Student: The target is the CGNR zinc finger from Corynebacterium: MKAQYTVDGVLVRPFEPISTQFLSSRFYDGRTIVDALETPELAEQWFAVMTQELSRPPVAHVDAGALDALRGLRDGVATVYEHALGNNRDQIADSLNALVGSVEIAPAIPKRKSQALIDFAGRGNPLESFMAEVALSCAFTVSAPQVAQLEKCEGPNCVLYYTRMRDSQHWCSNTCGNRARVARHARK
The starting binder is: MEIKFKLEEKEDGTIEVTQKVDDVEVKVEADSKDYHVRRIARQYKRDMAENDPDDPDVQLDFARRFVNLMMEIAFLPVNPDIYEKALKIKKKLN

Folding the sequences together gives this model.
Amino acid sequence: MKAQYTVDGVLVRPFEPISTQFLSSRFYDGRTIVDALETPELAEQWFAVMTQELSRPPVAHVDAGALDALRGLRDGVATVYEHALGNNRDQIADSLNALVGSVEIAPAIPKRKSQALIDFAGRGNPLESFMAEVALSCAFTVSAPQVAQLEKCEGPNCVLYYTRMRDSQHWCSNTCGNRARVARHARK
Amino acid sequence: MEIKFKLEEKEDGTIEVTQKVDDVEVKVEADSKDYHVRRIARQYKRDMAENDPDDPDVQLDFARRFVNLMMEIAFLPVNPDIYEKALKIKKKLN
């Protein structure tokens, strides 16, 4: 069973929260850091792979302003995660509230079949809905009990966060575990 | 510990996903356009195509991964019944 894999240069992590999947738009590929938010075209490719592999609603177009907003959102999520890992309660609250305030979220009573009593929706377009979903996913990830499983991978050159599924898990993937073993052996 | 997972795609386009651990059951039902339910259904199908669904180790690993997804989708929008049942399952899987 694959915890993560690549399609067209995009890292896919099916069992991570949406906010963690979004942070993984930037990752170490074994040679360099690749960043799907470097250009509008790369961001569009990232969304296409998310639709193909994870059934996300499509985001067909990303202009320069949208790209800047996505980068800002990604930085905001990372800041919240770092405060959560540091157990800095006031900083978690401040950074999470800033993140949520940067996206458009409105409570709504769903018209379609839903088990939610109240739904929270981004306004209007697919990109805004995605950004709202990321902010809400971030709130979930850094809240109890989920926050107890949040880890930062310490594999060589890795920048990923992951959900620890077993107490013995120390890496985001077997790939990073192998890199760490190779790195230790080379240092002797 | 008894772990069951059920995926049902109904003729009207509704998808139902059920996870049961012993006497605790959590069920999520939504139309086929609901991204979160479709994501769960897709990952179940993919994993069960590659693994023996009757292997207890496969069942436990899948259940631990899947309960986190159910808690995410129930966290916002607010659905306390689904969230509480999923949380009970998560505690049993520890």
């Amino acid at each position: 069973m694959k915890a993560q894999y690549t399609v067209d240069g995009v890292l896919v992590r099916p069992f991570e929260p949406i906010s963690t999947q979004f942070l993984s738009s930037r990752f170490y590929d074994g040679r360099t850091i690749v960043d799907a938010l470097e250009t509008p075209e790369l961001a569009e490719q990232w969304f296409a792979v998310m639709t193909q592999e994870l059934s996300r609603p499509p985001v067909a177009h990303v202009d320069a302003g949208a790209l800047d907003a996505l980068r800002g959102l990604r930085d905001g999520v990372a800041t919240v995660y770092e405060h959560a890992l540091g157990n800095n309660r006031d900083q978690i609250a401040d950074s999470l509230n800033a993140l949520v305030g940067s996206v458009e979220i409105a409570p709504a009573i769903p018209k379609r079949k839903s088990q939610a009593l109240i739904d929270f929706a981004g306004r209007g377009n697919p990109l805004e809905s995605f950004m709202a979903e990321v902010a809400l996913s971030c709130a979930f990830t850094v809240s109890a009990p989920q926050v107890a499983q949040l880890e930062k991978c310490e594999g060589p050159n890795c920048v990923l966060y992951y959900t620890r599924m077993r107490d013995s898990q120390h890496w985001c993937s077997n790939t990073c575990g192998n890199r760490a073993r190779v790195a230790r052996h080379a240092r002797k | 510990m008894e772990i069951k997972f059920k995926l049902e795609e109904k003729e009207d386009g509704t998808i139902e996903v059920t996870q049961k651990v012993d006497d605790v059951e959590v069920k999520v039902e939504a139309d086929s356009k609901d991204y979160h339910v479709r994501r769960i259904a897709r990952q179940y199908k993919r994993d069960m195509a590659e693994n023996d669904p009757d292997d207890p180790d496969v069942q436990l690993d899948f259940a631990r991964r899947f309960v986190n997804l159910m808690m995410e989708i129930a966290f916002l929008p607010v659905n306390p019944d689904i969230y509480e049942k999923a949380l009970k399952i998560k505690k049993k899987l520890n």

Tutor: All structures and outcomes here are computed, so better and poorer refer to predictions rather than measured binding.

Student: What does E50→R do in a loop of the binder?

Tutor: It gives a large predicted loss, so the start remains the working design. E50 has no stable contact with the target, and the arginine variant cannot be placed reliably, so contacts don't explain the result.

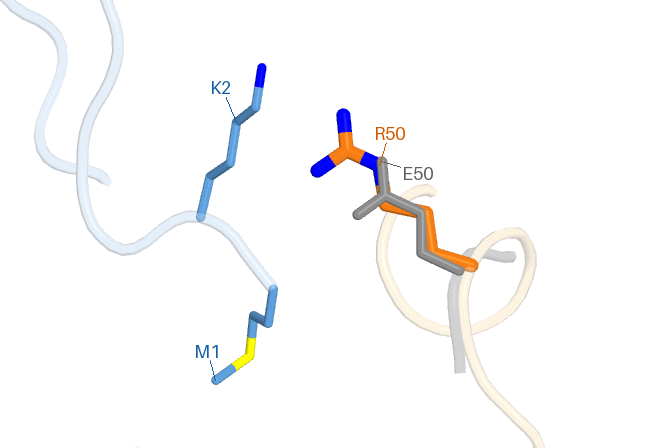
E50→R laid onto the earlier design's pose near target M1 and K2, with the old side chain gray, the new one orange and target residues blue. In every panel, a dashed line is a polar contact in that particular model; the text follows the consensus of the predictions, so the two can differ.

Student: What about E50→G together with M71→F in helix 2?

Tutor: The pair is computed to be unfavorable and is dropped. Binder M71 rests against target F140 and P145, where a rigid ring might fit less well than flexible methionine. But the variant's placement is uncertain, and either substitution could be responsible.

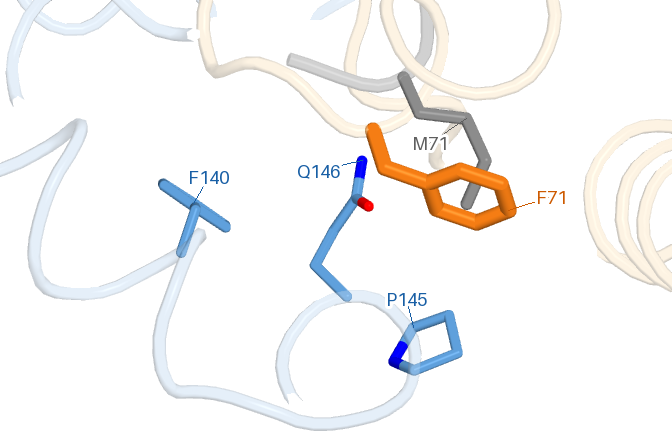
M71→F with target F140, P145 and Q146.

Student: How does P77→S in helix 2 fare?

Tutor: It brings a large predicted gain and enters the working design. Proline lies against target A116 and D119. Serine keeps the A116 contact and adds a hydrogen bond between its backbone and that of target L117. Proline lacks an amide hydrogen and restricts the chain, so replacing it plausibly allows this pairing. Elsewhere, binder Y35 gains a hydrogen bond to target E133, while binder R39 loses one to target E16.

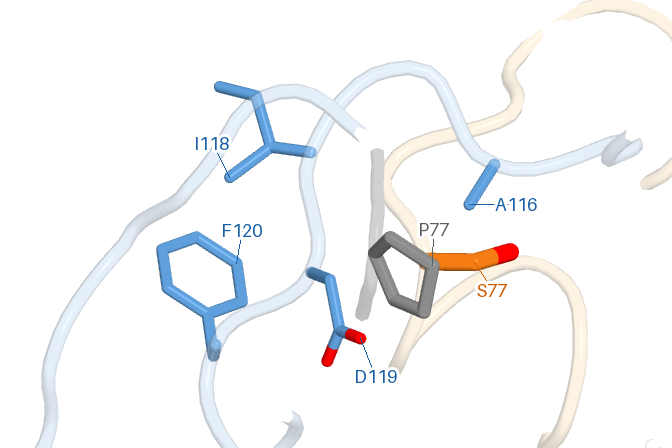
P77→S with target A116, I118, D119 and F120.

Student: And E72→Q, in the same helix?

Tutor: That makes a much poorer predicted binder, so glutamate stays. E72 sits against target P17, I18 and F140, hydrogen-bonding to S137 and the I18 backbone. Glutamine keeps the rest but loses both interactions with I18. Although similar in size, the neutral amide is probably a poorer partner for a backbone NH than the carboxylate.

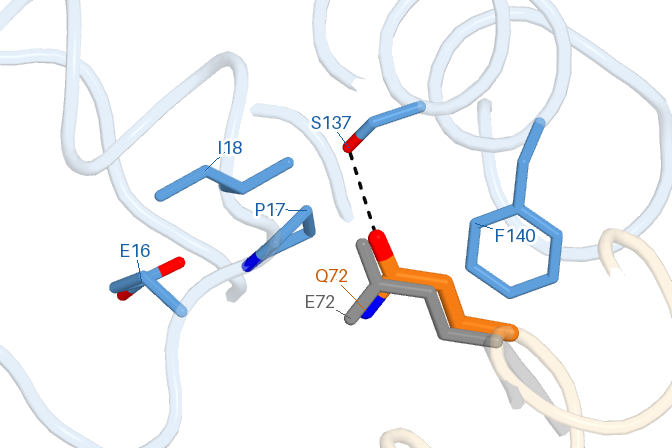
E72→Q with target P17, I18, S137 and F140.

Student: What happens with V28→A in strand 3 and F75→I in helix 2?

Tutor: They are computed to be strongly unfavorable, and neither is kept. The F75 ring covers target A139 and F140, whereas isoleucine only grazes F140. Alanine at 28 actually meets target Q115 more closely than valine does. Lost aromatic packing is the likelier cause, though this trial doesn't isolate it.

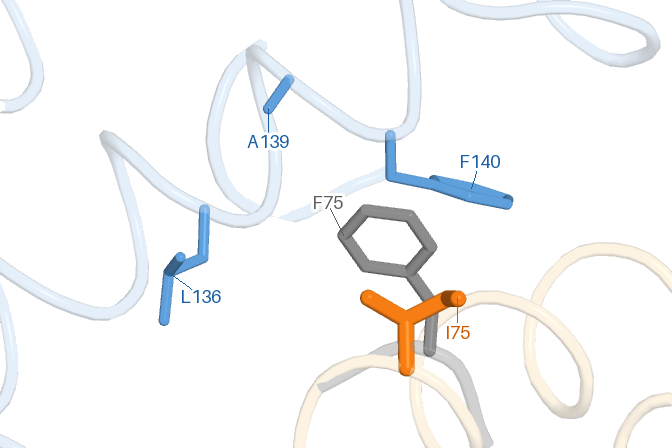
F75→I with target L136, A139 and F140.

Student: What of V78→G, in the loop after helix 2?

Tutor: The prediction is about unchanged, and the working design keeps valine. V78 nestles against target I118 and F120, while glycine only brushes these and L117. Binder V28 gains contact with target Q115, and binder R65 loses target M165. The valine's packing seems dispensable or compensated.

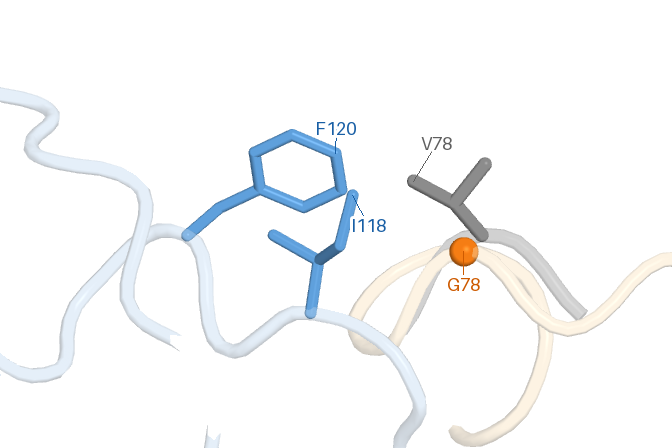
V78→G with target I118 and F120.

Student: How about Y35→A in helix 1 with R65→K in helix 2?

Tutor: This is a predicted loss, so both are set aside. Y35 contacts target S55, R56, P57 and E133, hydrogen-bonding to R56 and E133; alanine hardly reaches S55. Lysine at 65 keeps target F15 but gives up M165, and no longer has arginine's closeness to the like-charged target R166. Binder H36 also loses its hydrogen bond to target E133. Removing the tyrosine may cost most, but either substitution could contribute.

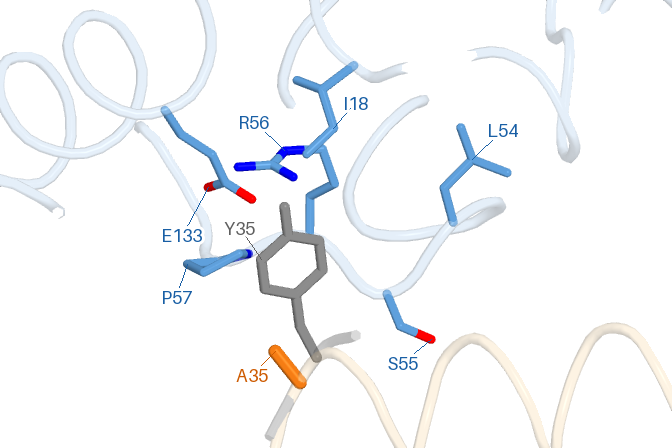
Y35→A with target S55, R56, P57 and E133.

Student: What comes of A30→G in strand 3 plus D47→F in helix 1?

Tutor: A better predicted binder, which becomes the working design. A30 has no lasting target contact, while glycine lightly touches target K113 and S114. Position 47 shifts from target F15 to M1, whose nonpolar side chain suits phenylalanine. Binder D12 also gains a salt bridge to target K113, and binder E29 pairs backbones with target Q115, although binder Y35 lets go of target E133. The gain could reflect the new packing, a better-seated strand, or both.

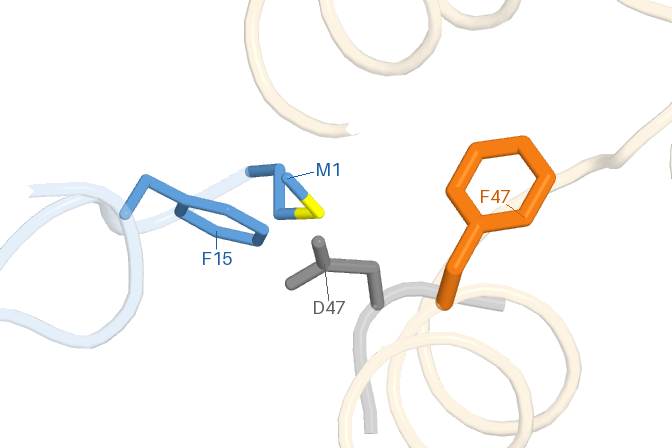
D47→F with target M1 and F15.

Student: What does the loop substitution K33→R do?

Tutor: It is computed to be roughly neutral and isn't carried forward. Lysine makes no consistent target contact. Arginine comes near target R112, another positive charge, with no evident penalty.

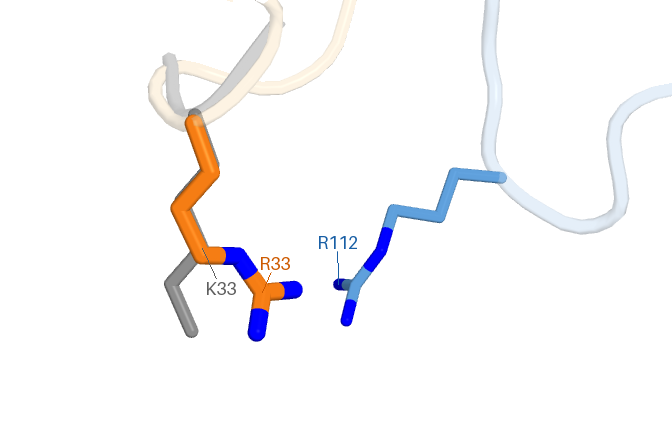
K33→R with target R112.

Student: And V28→M in strand 3 with R46→E in helix 1?

Tutor: There is little predicted difference, so the working design stands. Methionine loses valine's contact with target Q115, and glutamate loses arginine's hydrogen bond to the backbone of target K2. New interactions may offset this, including a salt bridge from binder D31 to target R112 and backbone pairing of binder S77 with target I118.

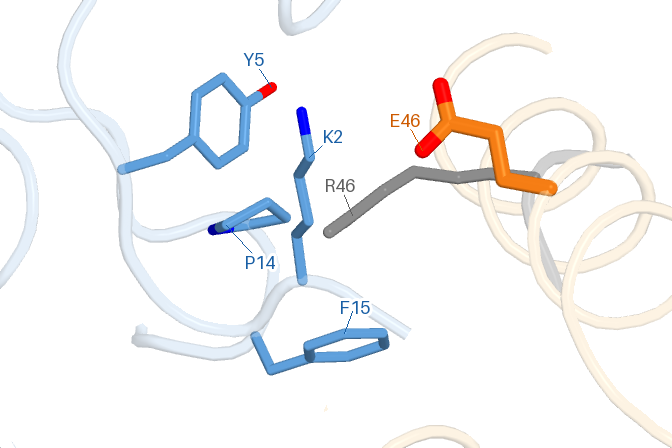
R46→E with target K2, Y5, P14 and F15.

Student: How does E29→T in strand 3 compare?

Tutor: It comes out about level in the prediction, and E29 stays. Glutamate forms a salt bridge with target K113 and a backbone hydrogen bond with Q115; threonine only skims target S114 and Q115. Meanwhile, binder R46 switches its hydrogen bond from target K2 to Y5. The contacts don't explain why the losses cost so little.

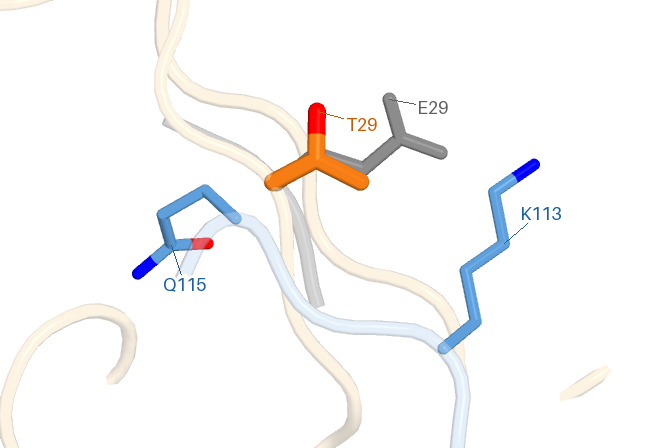
E29→T with target K113 and Q115.

Student: What about L69→S in helix 2?

Tutor: Predicted binding hardly moves, and leucine is retained. L69 leans on target F15, which the smaller serine doesn't reach. Binder Q43 trades packing against target P14 for a hydrogen bond to its backbone, and binder D12 loses its salt bridge. Other binder residues also touch target F15, perhaps making this leucine expendable.

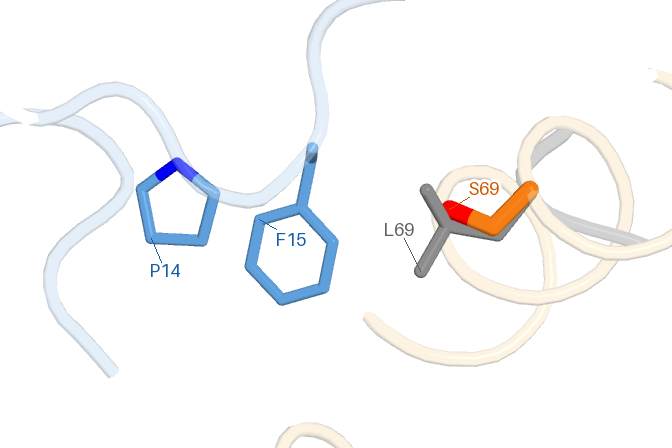
L69→S with target P14 and F15.

Student: What follows from Y35→R in helix 1 and I73→S in helix 2?

Tutor: Together they are computed to be favorable, and both join the working design. Arginine gives up tyrosine's contacts with target S55 and R56, keeps P57, and forms salt bridges with D119 and E133. Serine at 73 hydrogen-bonds to target Q115, which isoleucine only pressed against. Binder D31 gains a salt bridge to target R112, while binder H36 loses its bond to target E133. Both new side chains seem suited to their polar partners, so neither gets sole credit.

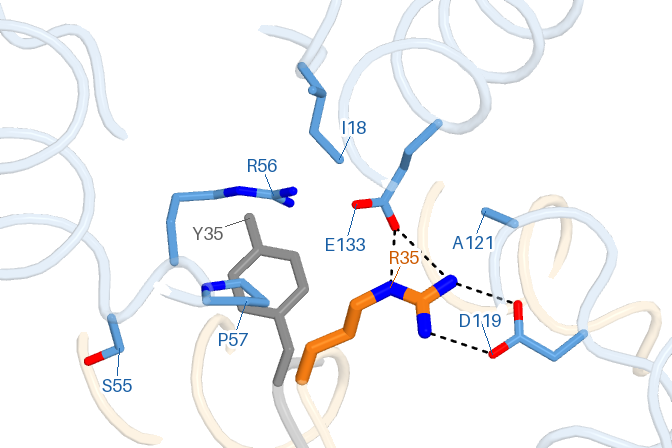
Y35→R with target S55, R56, P57, D119 and E133.

Student: And S77→Y in helix 2 with L87→R in helix 3?

Tutor: The prediction is essentially a tie, and neither is adopted. Tyrosine loses serine's hydrogen bond to target Q115 but reaches D119 and preserves the backbone pairing with L117. That fits the idea that position 77 benefits mainly from not being proline. Arginine at 87 retains little of leucine's contact with target P145.

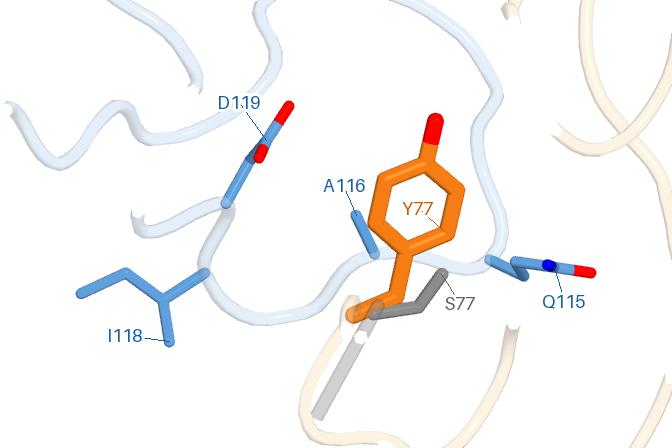
S77→Y with target Q115, A116, I118 and D119.

Student: What does E29→Q do in strand 3?

Tutor: It makes no appreciable predicted difference, so E29 remains. Both residues pair backbones with target Q115, and glutamine exchanges a further hydrogen bond to it for packing. As with threonine, the negative charge seems unnecessary.

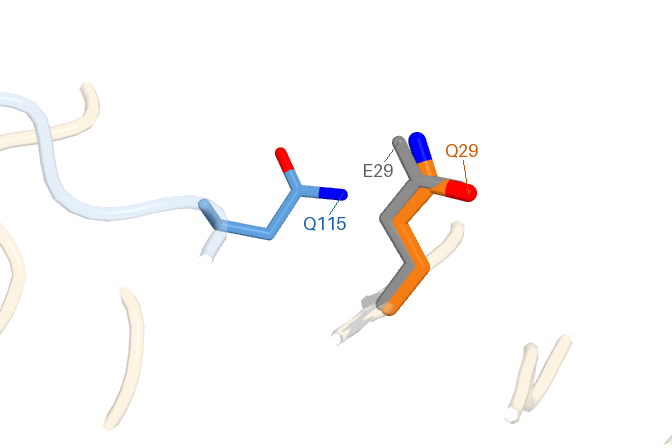
E29→Q with target Q115.

Student: Which design is best overall?

Tutor: The one carrying P77→S, A30→G, D47→F, Y35→R and I73→S, a far better predicted binder than the start: MEIKFKLEEKEDGTIEVTQKVDDVEVKVEGDSKDRHVRRIARQYKRFMAENDPDDPDVQLDFARRFVNLMMESAFLSVNPDIYEKALKIKKKLN

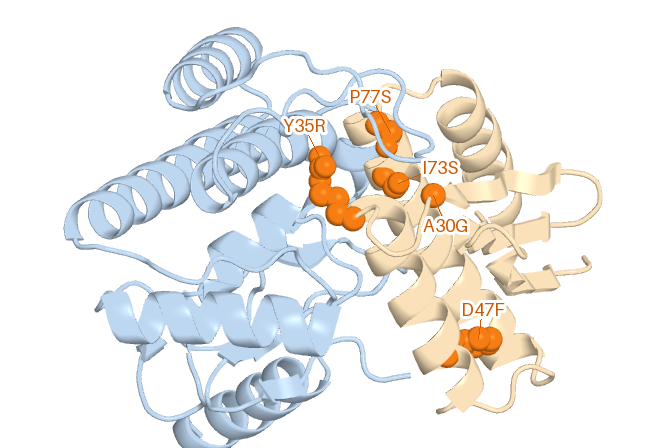
The whole final complex, with the target pale blue, the binder pale orange and side chains that differ from the start as orange spheres.

Student: What does this target want from a binder?

Tutor: The predictions most clearly favor two features of helix 2: glutamate at 72, bonding to target S137 and the I18 backbone, and a residue at 77, such as serine, whose backbone can pair with target L117.

Paired substitutions suggest, less firmly, an aromatic ring at 75 against target A139 and F140, arginine at 35 for target D119 and E133 alongside serine at 73 for target Q115, and phenylalanine at 47 on target M1 alongside glycine at 30. Binder positions 29, 33, 69 and 78 tolerate the substitutions tried.

The predictions argue against proline at 77, glutamine at 72 and, for unclear reasons, arginine at 50. Isoleucine at 75, alanine at 35 and phenylalanine at 71 are also suspect, though each appears only within an unfavorable pair.